Engineer: What surface does the binder cover on this target, a putative DUF788 domain-containing protein from Hamiltosporidium?

Target: MAGTSSKKILKRNNEIIKNLKNLETFVLIVSCILYRPLSINKIMIFIFKSFPELFGIFFIYKSGYRKEKDKEYYVSLDSKGIISMLFDFVYISQITKILTYFYNSFYFLYFILIISIVYEFYFRFKLRK

Starting binder, 63 residues: DDEEELALEATLHLFSSFFETLGAVASGASAEDVFKKMEEAFDVFQPLVVELDKRLEERREEQ

Folding the sequences together gives this model.
Amino acid sequence: MAGTSSKKILKRNNEIIKNLKNLETFVLIVSCILYRPLSINKIMIFIFKSFPELFGIFFIYKSGYRKEKDKEYYVSLDSKGIISMLFDFVYISQITKILTYFYNSFYFLYFILIISIVYEFYFRFKLRK
Amino acid sequence: DDEEELALEATLHLFSSFFETLGAVASGASAEDVFKKMEEAFDVFQPLVVELDKRLEERREEQ
């Protein structure tokens, strides 16, 4: 009985993770073409600039399914709240990385992320009460 | 109120862990050390997000 509901959530989570992996692959390829990390120093900078989105993707991946000591933990990855914030963090990090190859001022996009977080806490949680 | 505090705690932990791990990467920490630090950070994060999801599901059932 409960197994059908959990199977549906886990199947949906796997689809979301697959799409996120494909997007990150595309972002990494485009960033590699733009940055052209042909030296050890440039490769290290490229990895460092990619870390924000990889951190977010790690947390999303682990949130979708984790088995520890015979216990299974999972959260629907299309839920609102903190999961949605994790996706926003990843997307803004990906866009910022690509755009900052042209102008560093595009780091202001992380400011938009901060505003989004404040909005989530103030309006969404208040409205749900 | 407790749900708001839980969400705030989870968010602050997420960003604190991000900057701590980023600092480790900038300091030249090995990939193994970085991965271990992220796993430890997620171990603290996981019960917070599971509880938040549980409360959200309970609210939907009341509607």

Analyst: Its two helices lie across a mostly helical, oily face rich in phenylalanine, with the target's Lys62, Arg66, Arg124 and Arg128 at the edges. All structures and binding effects here are predictions and may be mistaken.

Engineer: The first round combines A7Y, E39P and V49F. Does binding drop?

Analyst: Yes, it is predicted to drop sharply, and no reliable bound arrangement emerges. Originally, binder Ala7 meets target Phe121 and Phe125, binder Val49 meets target Ile82 and Ile83, and binder Glu39 forms salt bridges to target Lys62 and Arg66. The rings may crowd the interface and proline may disrupt the second helix. The starting binder remains the working design.

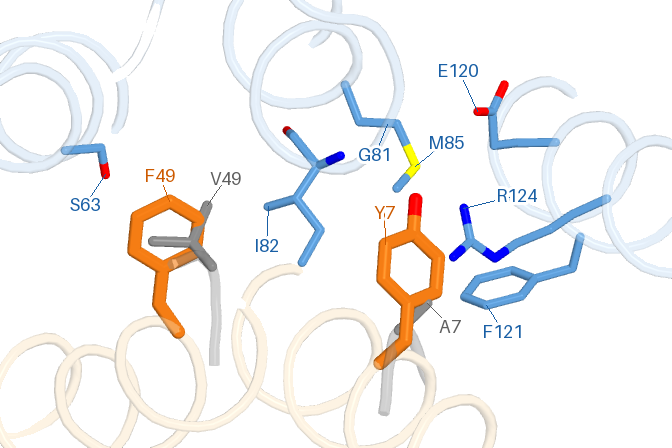
A7Y and V49F near target Ile82, Met85 and Phe121, with old side chains gray, new ones orange and target residues blue. These views use one predicted model apiece and draw its polar contacts as dashes; the discussion ignores those that don't recur across predictions.

Engineer: Which direction does affinity move with L22H?

Analyst: Upward, in the prediction. In the first helix, binder Leu22 rests against target Phe48 and Phe51. Histidine keeps both, reaches target Pro52 and hydrogen-bonds to the Phe48 backbone, while binder Val34 gains contact with Phe51. A compact ring with a polar nitrogen probably suits this mix of aromatic surface and accessible backbone. The swap joins the working design.

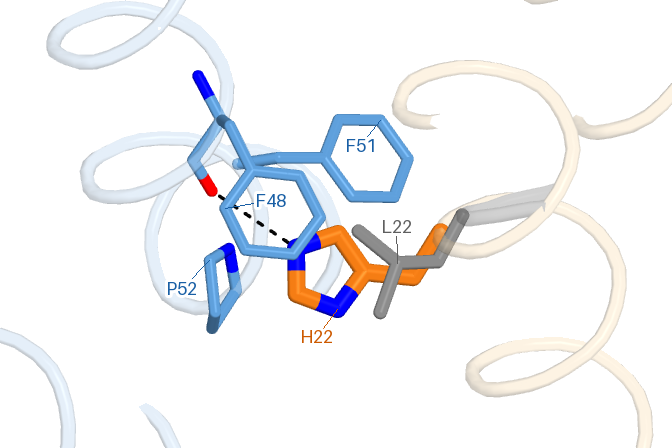
L22H beside target Phe48, Phe51 and Pro52.

Engineer: Would a variant with T11I, V49M and D53A bind less well than that?

Analyst: Yes, far less well by prediction. Binder Ile11 and Ala53 keep their predecessors' partners, but Met49 trades target Ile82 for Ser63. Binder Leu14 also loses target Phe55, and binder Phe15 loses target Met85 and Phe89. The swaps may together unsettle the oily center, so none is kept.

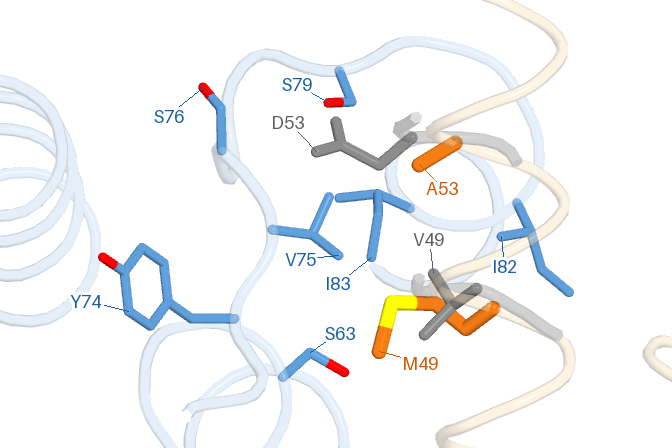
V49M and D53A near target Ser63, Val75, Ile82 and Ile83.

Engineer: Imagine the working design with F15V, E39D and D53Y. How would affinity compare?

Analyst: Much lower predicted affinity, with no trustworthy pose. Binder Phe15 normally covers target Met85, Phe89 and Ile117, which valine may be too small to do. Aspartate shortens binder Glu39's reach toward target Lys62 and Arg66, and Tyr53 adds bulk where the binder meets target Val75. Any could contribute.

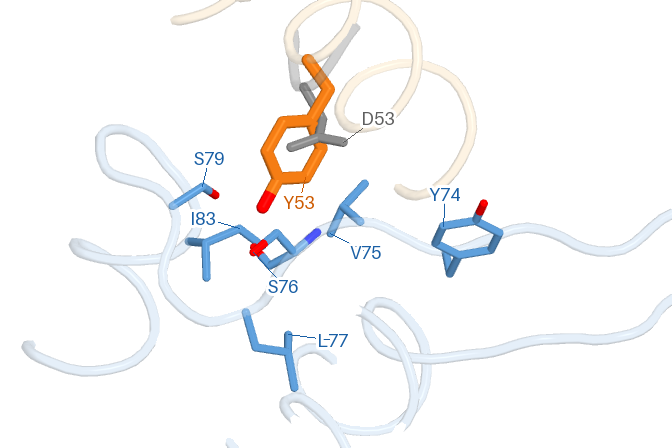
D53Y, laid onto the earlier design's pose, near target Tyr74, Val75 and Ile83.

Engineer: Would E4D, L14F and V50I be a step backward?

Analyst: No, a predicted step forward. Binder Phe14 keeps leucine's partners, target Phe55, Phe59 and Leu86, and adds Met85 and Phe89. Binder Asp4 turns a simple contact with target Arg124 into a salt bridge. Binder Ile50 meets target Arg66, which loses its salt bridges to binder Glu39 and Asp43 and its contact with binder Phe42. Fuller packing and the new charge pair may outweigh those losses, though the credit can't be divided. All three enter the working design.

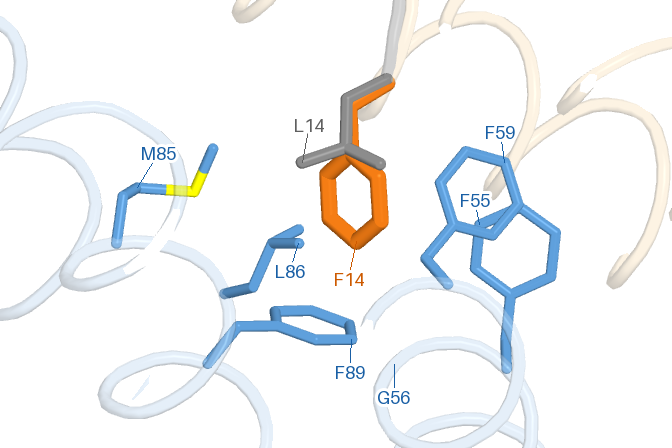
L14F among target Phe55, Phe59, Met85, Leu86 and Phe89.

Engineer: Judge F15Y, S17W and H22Y together: does binding drop?

Analyst: Yes, the modelled binding falls, for reasons the contacts don't reveal. Binder Tyr15 still meets target Phe89 and Ile117, Trp17 only grazes target Phe55 as serine does, and Tyr22 keeps the hydrogen bond to the target's Phe48 backbone. The extra bulk finds no new partners and is left out.

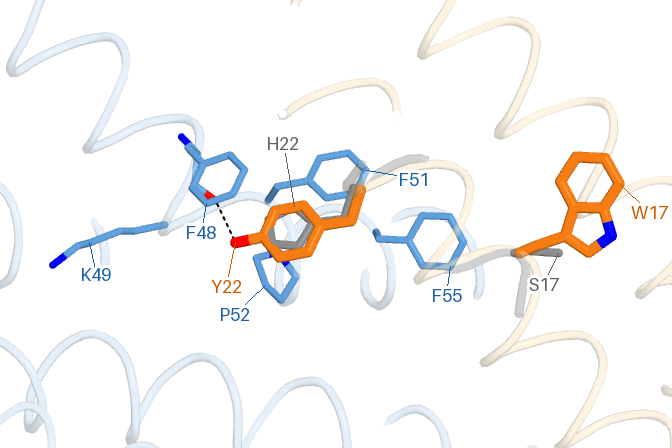
H22Y and S17W near target Phe48, Phe51, Pro52 and Phe55.

Engineer: Which way does affinity go with D4E, L8F and T21V?

Analyst: Downward, as computed. Binder Glu4 gives up aspartate's salt bridge to target Arg124, and contacts fade between binder Thr11 and target Met85, and binder Ile50 and target Arg66. Binder Phe8 meets target Phe121 just as leucine does, while Val21 adds target Phe55 to Phe51. The losses seem to dominate, so the working design stands.

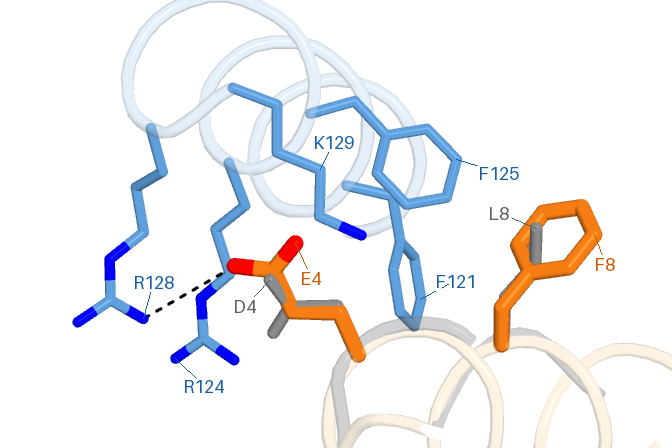
D4E and L8F near target Phe121, Arg124 and Phe125.

Engineer: Would D4E, F14L and M38L bind less well?

Analyst: Yes, the expected loss is large. The salt bridge to target Arg124 goes again, and binder Leu14 no longer reaches target Met85 or Phe89. Binder Leu38 keeps methionine's partners, target Phe51, Phe55 and Phe58, although its branched shape may fit them differently. No single swap can be blamed.

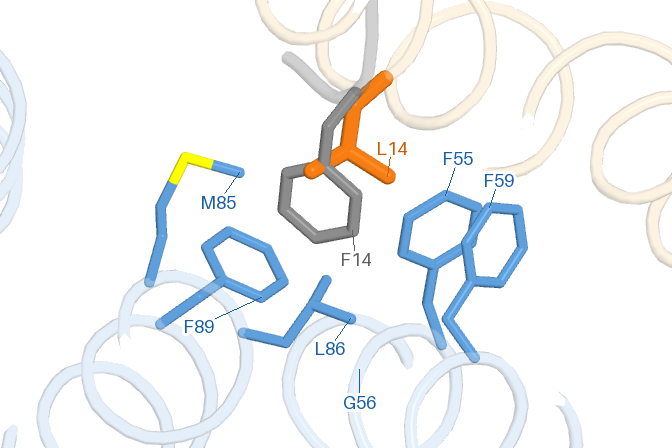
F14L among target Phe55, Phe59, Met85, Leu86 and Phe89.

Engineer: Picture a version differing only by F45M, V49E and I50L, all in the second helix. How does it compare?

Analyst: Its predicted affinity is far lower. Binder Met45 keeps target Phe59 and Ile82 but loses Leu86, and binder Leu50 adds target Glu68 to Arg66. Binder Glu49 hydrogen-bonds to target Ser63, yet puts a charge against oily Ile82. Shedding water from that charge may cost more than the bond returns.

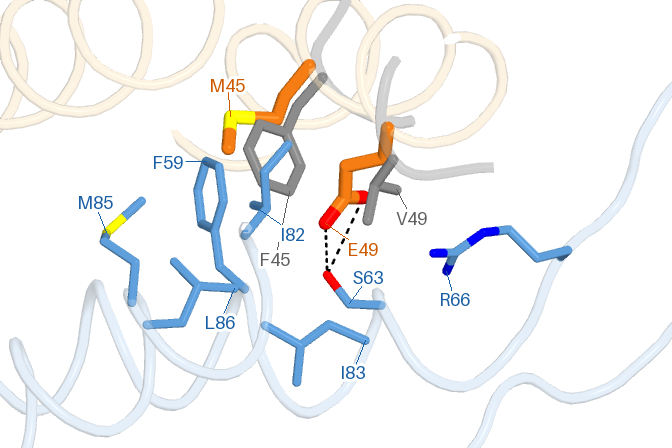
F45M and V49E near target Phe59, Ser63, Ile82 and Leu86.

Engineer: Are H22F, A26V and V49G a setback?

Analyst: Yes, modelled binding worsens greatly. Binder Phe22 cannot make histidine's hydrogen bond to target Phe48 and also loses Pro52, while Val26 simply stays against Phe48. Binder Gly49 hardly reaches target Ile82, and glycine tends to weaken helices. New contacts from binder Leu52 and Leu56 to target Phe125 apparently don't compensate.

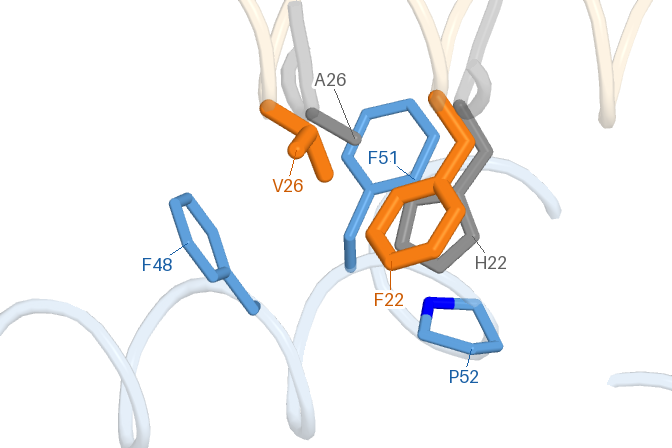
H22F and A26V beside target Phe48, Phe51 and Pro52.

Engineer: Take A41T alone: does binding fall?

Analyst: No, it holds steady in the prediction. Binder Ala41 sits against target Phe59, whereas threonine only skims Phe55 and Phe59, and binder Phe14 picks up target Gly56. The site seems to tolerate a slightly larger group without rewarding it, so alanine stays.

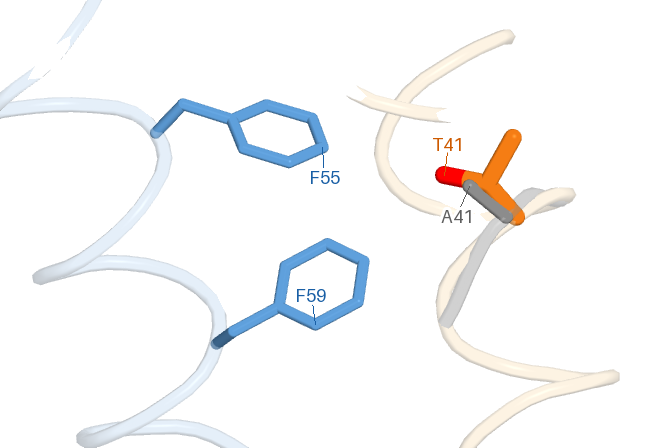
A41T near target Phe55 and Phe59.

Engineer: Where does affinity move with D1S?

Analyst: Nowhere; the computed affinity stays put. Binder Asp1, at the chain's tip, only brushes target Arg128, and serine has no lasting partner. That charge probably contributes little, and the swap isn't adopted.

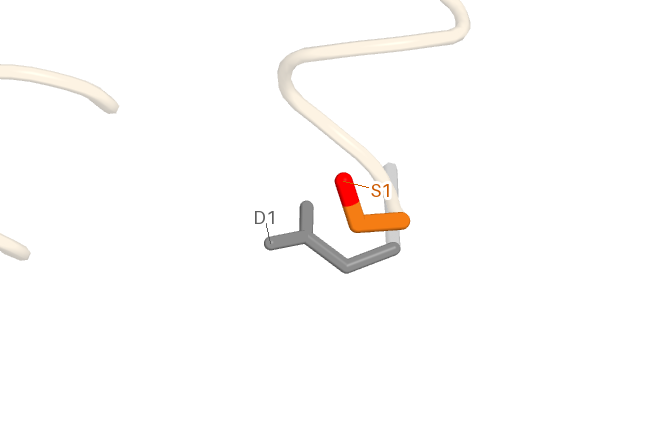
D1S, with the old binder laid onto the new pose and no target residue close enough to draw.

Engineer: Would the L56F variant bind less well?

Analyst: No, it is expected to bind about as well. Late in the binder's second helix, neither leucine nor phenylalanine holds a contact with the target. A ring presumably needs a surface to lie against before it helps. Leucine stays.

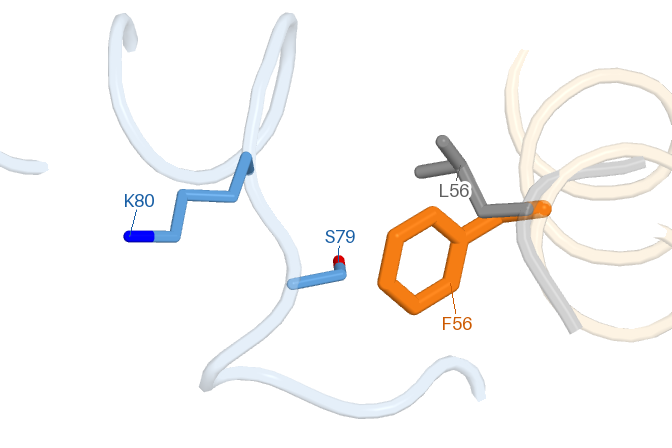
L56F near target Ser79 and Lys80.

Engineer: Suppose the only difference is E5L. How does affinity compare?

Analyst: Roughly unchanged, by prediction. Binder Glu5 has no consistent partner, while leucine reaches target Phe125. Binder Gln46 gains a hydrogen bond to target Arg66 as binder Ile50 loses touch with it. These look like minor exchanges at the rim, and the swap isn't kept.

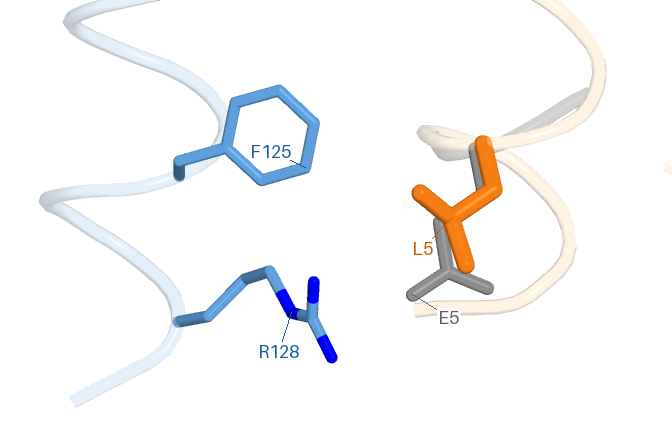
E5L near target Phe125 and Arg128.

Engineer: Would F14L, F45Y and L56M be a step backward?

Analyst: No, more like standing still, as modelled. Binder Leu14 loses target Phe55, Met85 and Phe89 but gains Ile82. Binder Tyr45 gives up target Leu86 and hydrogen-bonds to Ser63, while Met56 reaches target Lys80. The gains may offset the losses, so Phe14 is not indispensable in every setting. The working design is unchanged.

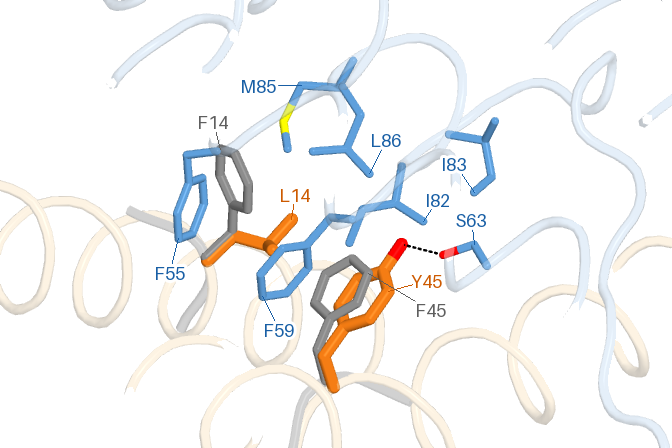
F14L and F45Y near target Phe59, Ser63, Ile82 and Leu86.

Engineer: Judge F14W: does binding drop?

Analyst: Yes, it is predicted to drop. Binder Trp14 keeps target Phe55, Phe59, Leu86 and Phe89 but loses Met85, and binder Phe45 loses Leu86. The larger ring probably exceeds the available space and disturbs its neighbor. Phenylalanine stays.

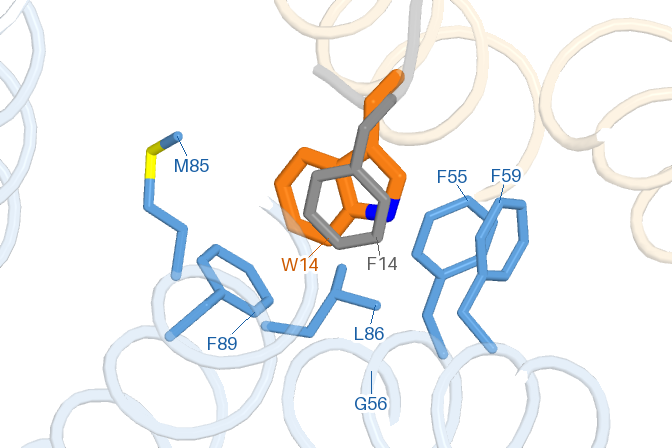
F14W among target Phe55, Phe59, Met85, Leu86 and Phe89.

Engineer: Which direction does F42Y take affinity?

Analyst: Neither; the prediction is level. Binder Tyr42 keeps phenylalanine's contacts with target Phe59, Lys62 and Ser63, and hydrogen-bonds to Ser63's side chain and backbone. Those bonds may merely replace bonds to water, and binder Ile50 also loses target Arg66. The swap isn't carried forward.

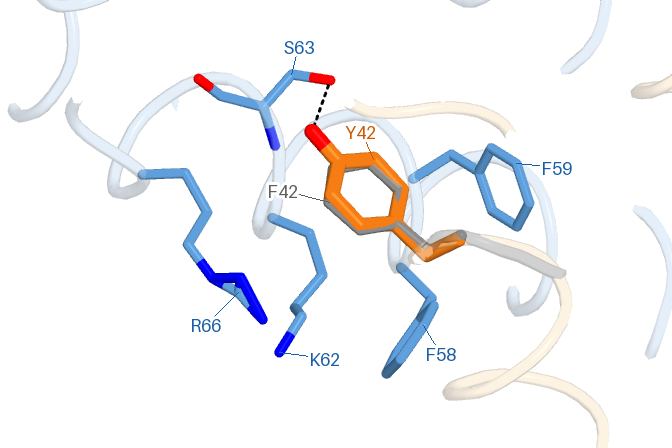
F42Y near target Phe59, Lys62 and Ser63.

Engineer: Would F18W, Q46D and K54N bind less well?

Analyst: Yes, less well as computed. Binder Trp18 keeps target Phe51, Pro52, Phe55 and Phe89 and adds Tyr110. Binder Asp46 forms a salt bridge with target Arg66, and Asn54 loses a faint contact with target Glu68. However, binder Thr11 loses target Met85, and binder Glu39 loses its bridge to target Lys62. Local gains may come at the expense of the wider fit.

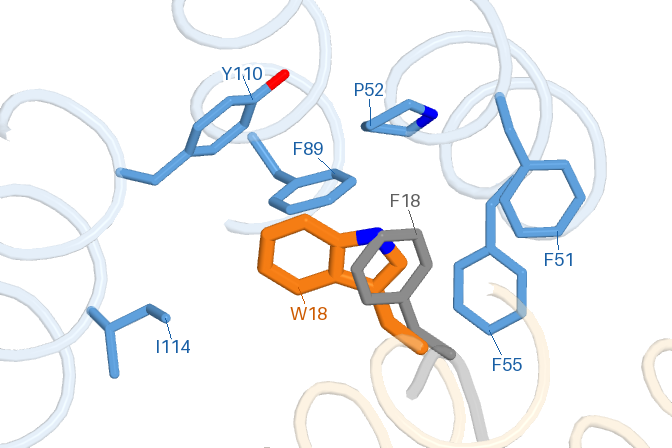
F18W among target Phe51, Pro52, Phe55, Phe89 and Tyr110.

Engineer: Imagine changing only E39F. How would affinity compare?

Analyst: It is predicted to be comparable. Binder Phe39 lies against target Phe58 and Lys62, replacing glutamate's salt bridge to that lysine, while binder Phe35 loses Phe58. Nonpolar contact seems to substitute for the charge pair with no net gain, so glutamate stays.

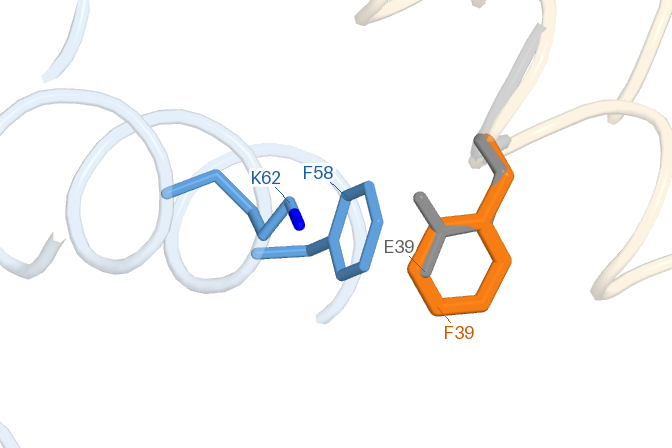
E39F beside target Phe58 and Lys62.

Engineer: Which design comes out best overall?

Analyst: The one carrying L22H, E4D, L14F and V50I. It is predicted to bind far better than the starting binder, with a confidently modelled interface.

Final binder: DDEDELALEATLHFFSSFFETHGAVASGASAEDVFKKMEEAFDVFQPLVIELDKRLEERREEQ

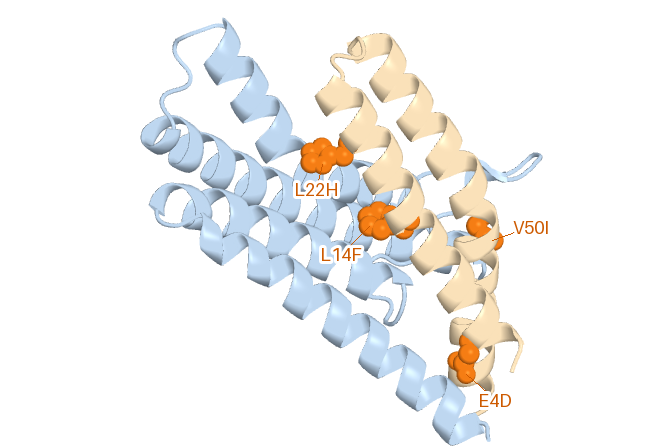
The whole final complex, with the target pale blue, the binder pale orange and side chains that differ from the start as orange spheres.

Engineer: So what does this target want from a binder?

Analyst: The predictions favor a closely fitted hydrophobic center. Binder Phe14, Phe15, Phe18, Met38, Phe42 and Phe45 cover the face formed by target Phe51, Phe55, Phe58, Phe59, Leu86 and Phe89. Around it, they favor histidine at binder position 22, bonding to the target's Phe48 backbone. Aspartate at binder position 4, paired with target Arg124, and isoleucine at 50, against target Arg66, also belong to the best design, though neither is tested alone.

They argue against tryptophan at binder position 14. Valine against target Ile82 looks safest at binder position 49, since every replacement there appears in a much weaker predicted binder, always alongside other swaps. Proline or glycine in the second helix deserves the same qualified caution. Added hydrophobic bulk at binder positions 5, 39 and 56, or a hydroxyl at 42, brings no predicted gain: a new contact seems to help only when the surrounding fit survives.